Substitutions in a minibinder against a YozE SAM-like protein

The target was a YozE SAM-like domain-containing protein from Bacillota.

Target sequence: MKFKQWLQIGIGKRDLRFDEFYEFAMADVTYPWKKSFDKQVAHLMIHGCEKEYLEILRDAYFEYLTVWL

Starting binder, the first baseline: NEEEEEEIEKVKEKLKKFMKGMKDVDKEIEEIRKKGEQSGEDPEEIAKKISKTLIQKFLKYLEKLMKKFKKKGNKEAEKKIKKIKDRLKEELND

A model of the two together, with the target as the first chain:
Amino acid sequence: MKFKQWLQIGIGKRDLRFDEFYEFAMADVTYPWKKSFDKQVAHLMIHGCEKEYLEILRDAYFEYLTVWL
Amino acid sequence: NEEEEEEIEKVKEKLKKFMKGMKDVDKEIEEIRKKGEQSGEDPEEIAKKISKTLIQKFLKYLEKLMKKFKKKGNKEAEKKIKKIKDRLKEELND
Repeated sequence: MKFKQWLQIGIGKRDLRFDEFYEFAMADVTYPWKKSFDKQVAHLMIHGCEKEYLEILRDAYFEYLTVWL
Repeated sequence: NEEEEEEIEKVKEKLKKFMKGMKDVDKEIEEIRKKGEQSGEDPEEIAKKISKTLIQKFLKYLEKLMKKFKKKGNKEAEKKIKKIKDRLKEELND
């Protein structure tokens, strides 16, 4: 299961900040869903996104890794 | 298998608690961001430093958990945590 998919199916079921991030990233047609964590972080920084979104991406991505258990 | 699944669920909860404990790391990340922005560093290079810092701290925690499960004799949990660790090591080297 990919990161984007994991966020989508979890709407309303996890940390609500993840839902906010998902909506934000879906509204950005250029969001690099398929790229590595560092590339997604770079995208947020290049586009001047608030530091709060970096914190949400971090928390969501590392929680997503537990799917692989 | 039922005991192994219960142990895996405990691992998931420990990882979530570790993620919450990373709030002290938020200050370190903000320092990396601020220093890079003040010196005109390429945002992609700043992002690499931030992601490496986060991955390295997470890897240290995963190694700790692997040793714990090795002592408990739970080879399935140890193996699964190793897969996550190896995946993150690949990102660290990219």

Every structure and binding outcome here was computed by a predictive model rather than measured.

1. The first mutant put glutamate in place of binder Ile8, which touched target Leu69, and alanine in place of Ser51, which lay against target Phe37 and Asp38. The predicted effect was negative, so the baseline stayed. Ala51 kept both neighbours, but Glu8 only grazed the target, suggesting that a charge replaced hydrophobic packing poorly.

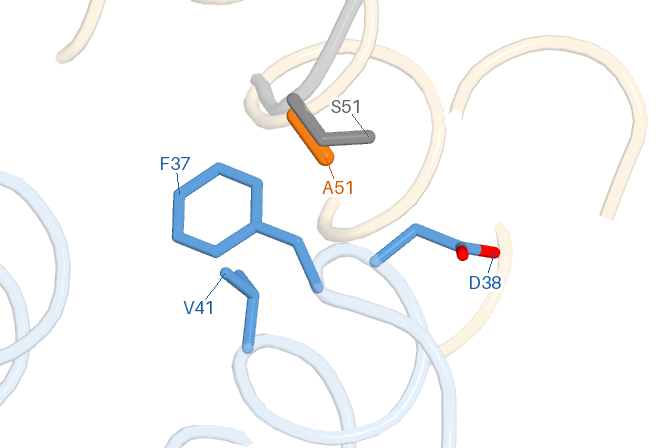
Alanine in place of Ser51 near target Phe37 and Asp38, with the old side chain gray, the new orange and target residues blue. Here and below, any dashes link polar atoms that lie close in one sampled model; a bond that most other predictions lack is treated as absent in the text.

2. Valine went in place of Pro43, which touched target Ile46, and glutamate in place of Ser51. The modelled interface deteriorated sharply. The binder shifted, Val43 met target Met45, and Glu51 formed a salt bridge with target Arg58 but lay against Asp38. Crowding two acids together may have outweighed the bridge.

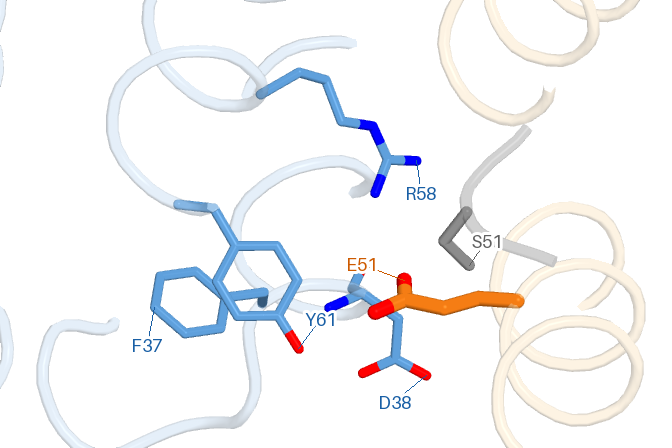
Glutamate in place of Ser51, with target Phe37, Asp38 and Arg58.

3. This mutant had arginine in place of Glu3, outside the interface, aspartate in place of Met19, which touched target Phe62, and alanine in place of Glu91, which hydrogen-bonded to target Tyr61. It was expected to be a weaker binder. Arg3 and Ala91 made no steady contact, and Asp19 faced target Asp59. Repulsion and the missing hydrogen bond were both plausible costs.

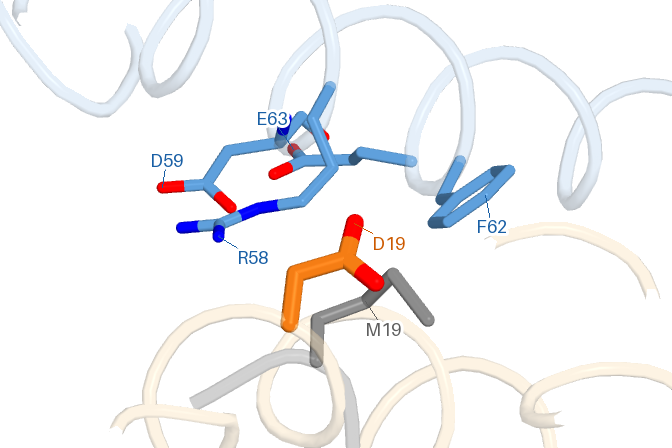
Aspartate in place of Met19, with target Asp59 and Phe62.

4. Lysine went in place of Arg33, which touched target Lys51 and hydrogen-bonded to the Cys49 backbone, and phenylalanine in place of binder Leu54, nestled against target Phe37, Arg58 and Phe62. The pair was predicted to be tolerated, without displacing the baseline. Lys33 paired with target Glu50, and Phe54 also reached the target's Leu54, so there seemed to be room for a ring.

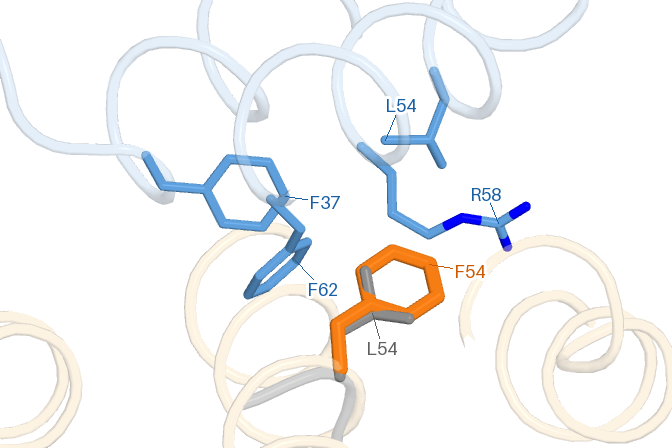
Phenylalanine in place of binder Leu54, with target Phe37, Leu54, Arg58 and Phe62.

5. Next came tyrosine in place of Leu15, which touched target Thr66, and valine in place of Glu44, salt-bridged to target Lys39. These were expected to reduce affinity. Tyr15 added packing and a backbone hydrogen bond with target Phe62, but Val44 gave up the bridge, perhaps the greater change.

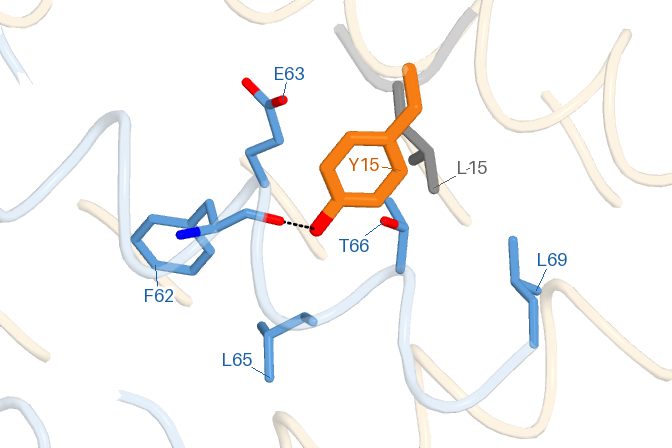
Tyrosine in place of Leu15, with target Phe62 and Thr66.

6. Aspartate was tried in place of Phe58, which rested on target Phe62, with tyrosine in place of Ile84, which touched target Leu65 and Leu69. The predicted effect was neutral, and the baseline stood. Asp58 lay near target Asp38, and Tyr84 kept only Leu65. The binder had shifted, and fresh contacts with target Phe37 and Met45 may have compensated.

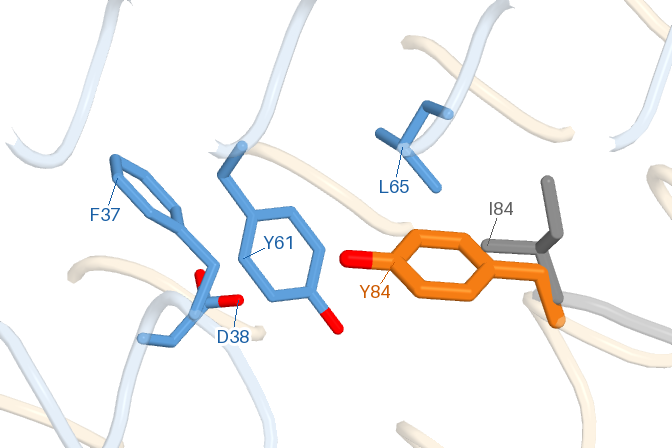
Tyrosine in place of Ile84, with target Tyr61 and Leu65 and the old binder overlaid on the new pose.

7. With asparagine in place of Phe58 and valine in place of Leu88, both formerly touching target Phe62 and the latter also Leu65, the modelled interface deteriorated. Asn58 still met Phe62, but Val88 scarcely reached either residue, probably leaving this hydrophobic patch less well covered.

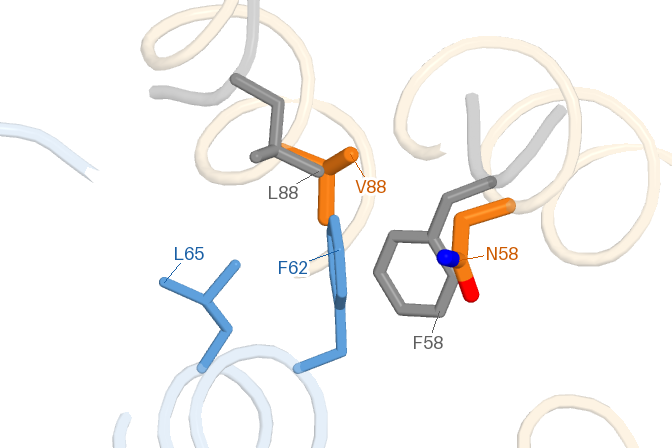
Valine in place of Leu88 and asparagine in place of Phe58, with target Phe62 and Leu65.

8. Tryptophan went in place of binder Leu54, which lay against target Phe37, Arg58 and Phe62, and leucine in place of Phe58, also on Phe62. This was predicted to be advantageous and became the baseline. Trp54 added target Leu54, Leu58 kept Phe62, and binder Met22 gained target Arg58 and Phe62. Phenylalanine at 54 had reached the same residues without benefit, so the larger ring may have fitted more fully, though its effect was not isolated.

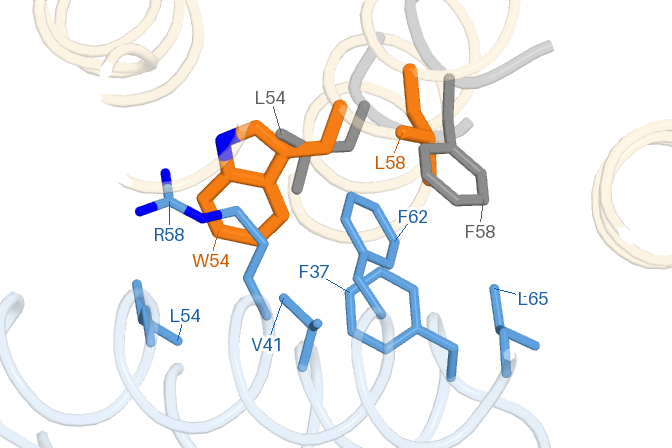
Tryptophan in place of binder Leu54 and leucine in place of Phe58, with target Phe37, Leu54, Arg58 and Phe62.

9. Isoleucine in place of Lys12 and asparagine in place of Leu15 altered two neighbours of target Thr66, the second by now a marginal one. The predicted effect was negative. Ile12 lost steady contact and Asn15 remained marginal, suggesting that lysine's reach had been useful.

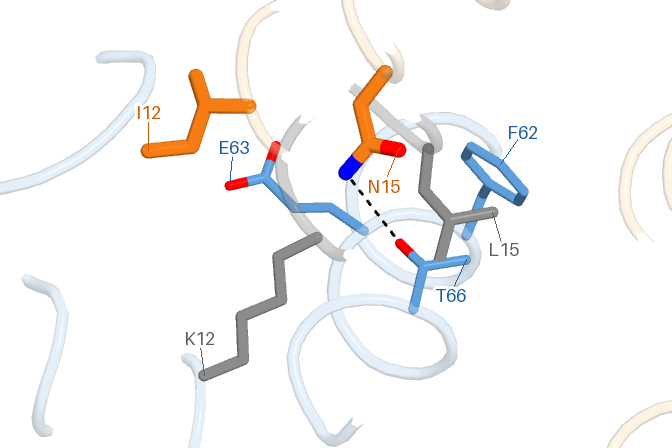
Isoleucine in place of Lys12 and asparagine in place of Leu15, with target Thr66 and the old binder overlaid on the new pose.

10. This mutant carried isoleucine in place of Arg33, now only brushing target Met45, Cys49, Lys51 and Leu54, and alanine in place of Arg87, which touched target Trp68. Both were predicted to be tolerated, though neither was kept. Ile33 made only faint contacts and Ala87 no steady ones, so neither arginine seemed essential.

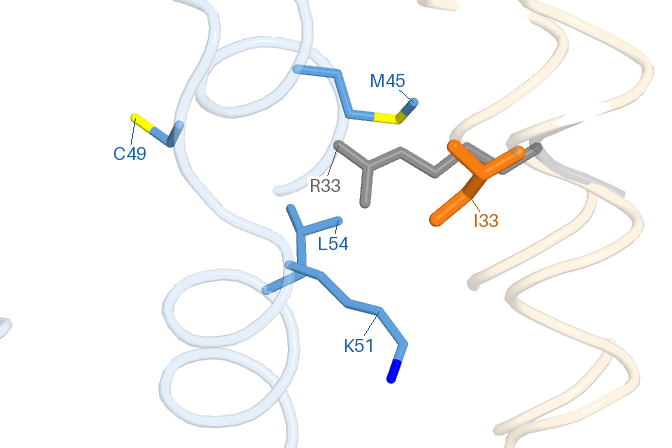
Isoleucine in place of Arg33, with target Met45 and Leu54.

11. Histidine went in place of Lys12, on target Thr66, and proline in place of the loosely engaged Arg33. A weaker binder was expected. His12 just skimmed target Thr66 and Val67, and Pro33 skimmed Met45. Proline lacks a backbone amide hydrogen and may also have disturbed the first helix.

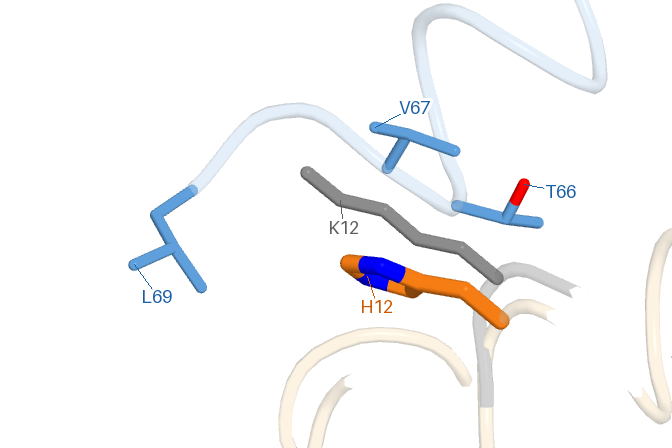
Histidine in place of Lys12, with target Thr66 and Val67.

12. Alanine was put in place of Ile50, which leaned on target Met45, and leucine in place of Lys85, outside the interface. The pair was predicted to be severely damaging. Ala50 hardly reached Met45, and Leu85 stayed off the target. A hydrophobic gap at position 50 was the likelier cause.

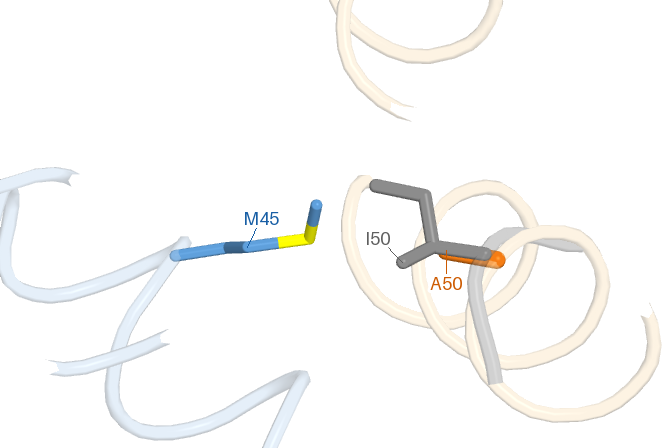
Alanine in place of Ile50, with target Met45.

13. Lysine went in place of Glu44, now grazing target Ala42 and Ile46, glutamate in place of Ala47, against target Val41 and Ala42, and phenylalanine in place of Leu88, on target Leu65. Predicted affinity fell steeply. The binder shifted: Lys44 lost contact, Glu47 met target Ala42 and Ile46, and Phe88 added target Phe37 and Tyr61. A long, charged residue probably fitted badly in alanine's snug, nonpolar site.

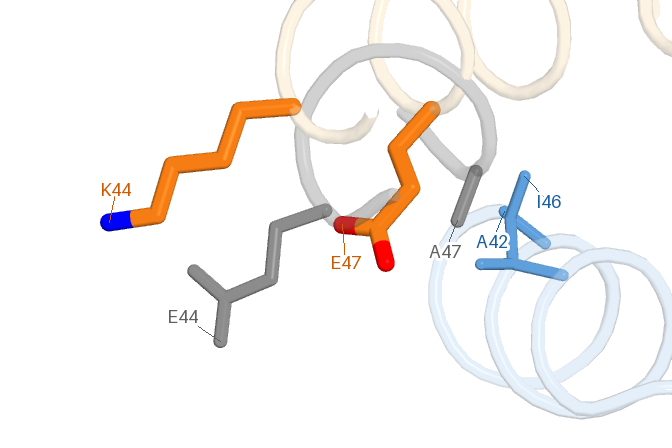
Glutamate in place of Ala47 and lysine in place of Glu44, with target Ala42 and Ile46 and the old binder overlaid on the new pose.

14. Tyrosine in place of Ala47, beside target Val41 and Ala42, came with isoleucine in place of Leu15, barely on target Thr66, and glutamine in place of Arg87, on target Trp68. The predicted effect was strongly negative. Ile15 packed against Thr66, Gln87 made only light contacts, and Tyr47 moved onto target Ala42, Met45 and Ile46. The pose shifted again, reinforcing the inference that position 47 had little room.

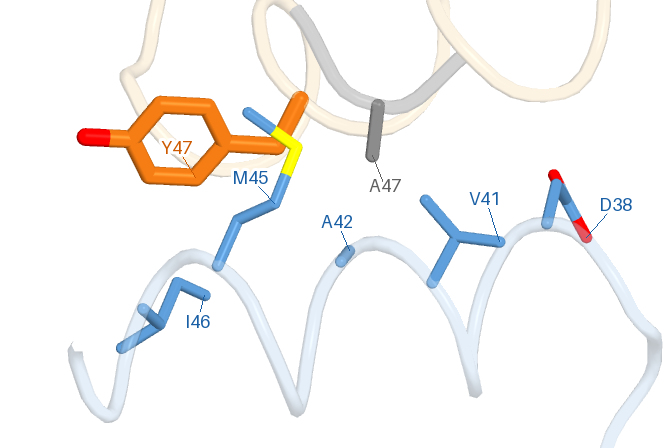
Tyrosine in place of Ala47, with target Val41, Ala42, Met45 and Ile46.

15. Lysine went in place of both Glu30, which grazed target Lys51, and Leu88, which touched target Leu65. The modelled interface deteriorated. Lys88 kept Leu65 and hydrogen-bonded to target Tyr61, but brought charge to a hydrophobic patch, while Lys30 faced the like charge of Lys51. Either could have hurt.

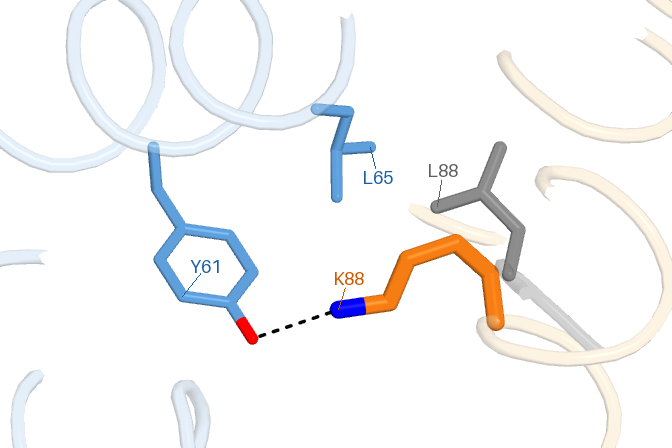
Lysine in place of Leu88, with target Tyr61 and Leu65.

16. This mutant had alanine in place of Met19, which touched target Asp59 and Phe62, phenylalanine in place of Leu58, also on Phe62, and arginine in place of Lys80, on target Leu69. It was expected to be a stronger binder and became the baseline. Ala19 and Phe58 held Phe62, Arg80 held Leu69, and binder Lys20 gained a salt bridge to target Asp15. The smaller residue at 19 may have let the first helix settle closer.

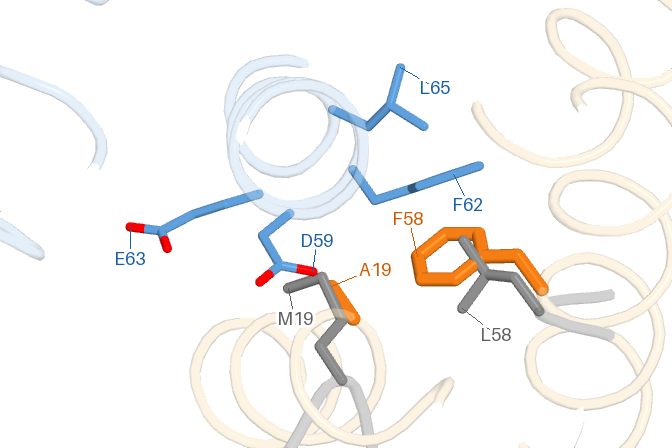
Alanine in place of Met19 and phenylalanine in place of Leu58, with target Asp59, Phe62 and Leu65.

17. Aspartate went in place of Glu30, by now salt-bridged to target Lys51, and methionine in place of Ala77, which had no steady contact. They were expected to enhance affinity and were carried forward. Asp30 kept the bridge, Met77 stayed off the target, and binder Arg80 gained a hydrogen bond to the backbone of target Leu69. That bond may have helped, but the contacts did not show which substitution mattered.

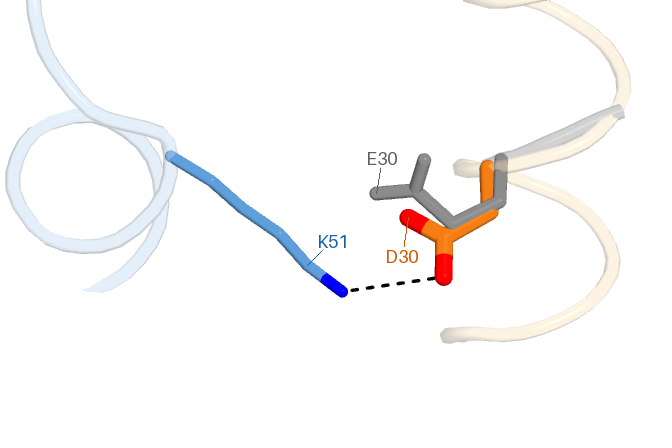
Aspartate in place of Glu30, with target Lys51.

18. Leucine returned in place of Phe58, which now spanned target Phe62 and Leu65, alongside isoleucine in place of Met66, outside the interface. This was predicted to be damaging. Leu58 reached only Phe62, and binder Leu88 lost its contact there. The ring probably covered this patch better in the present baseline, although Ile66 could have affected the binder's own packing.

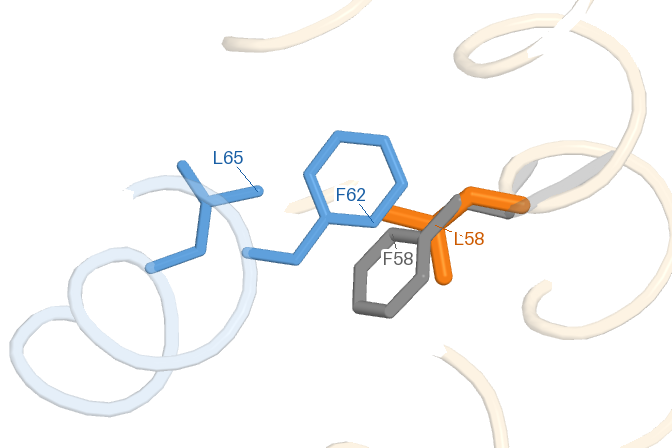
Leucine in place of Phe58, with target Phe62 and Leu65.

19. Arginine went in place of Leu15, on target Thr66, and tyrosine in place of Ala19, on target Phe62. The modelled interface deteriorated greatly. Both new residues met target Glu63, Tyr19 through a hydrogen bond, while binder Lys12 and Lys16 lost their contacts. The added bulk probably unseated the first helix.

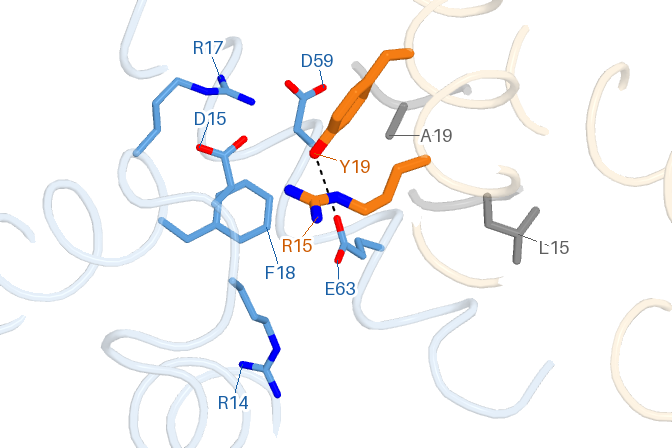
Tyrosine in place of Ala19 and arginine in place of Leu15, with target Asp59 and Glu63 and the old binder overlaid on the new pose.

The best design was mutant 17, predicted with a confident interface to be a far stronger binder than the start. It carried the new residues Ala19, Asp30, Trp54, Met77 and Arg80, with the original Phe58 restored.

Final binder: NEEEEEEIEKVKEKLKKFAKGMKDVDKEIDEIRKKGEQSGEDPEEIAKKISKTWIQKFLKYLEKLMKKFKKKGNKEMEKRIKKIKDRLKEELND

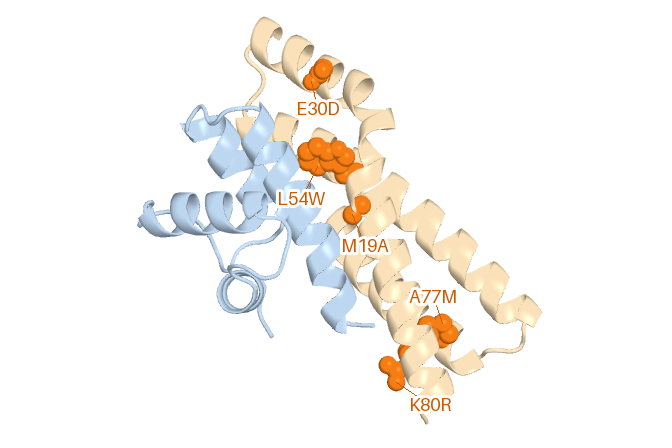
The final complex, with the target pale blue, the binder pale orange and side chains that differ from the start as orange spheres.

The predictions favored a hydrophobic centre, though substitutions always came in groups and individual preferences remain inferences. On the binder's second helix, this meant Trp54 against target Phe37, Leu54, Arg58 and Phe62, Phe58 over target Phe62 and Leu65, and Ile50 on target Met45. The third helix extended that cover with Leu88, while Arg80 held target Leu69. Small side chains suited binder positions 19, 47 and 51, and Lys12 and Leu15 were best left against target Thr66.

Around the edge, the predictions favored complementary partners: binder Asp30 for target Lys51, Lys20 for target Asp15, and Glu91 for target Tyr61. They disfavored bulk or negative charge at binder positions 19 and 47, glutamate at 51, shorter side chains at 50 and 88, lysine at 30, and proline within the first helix.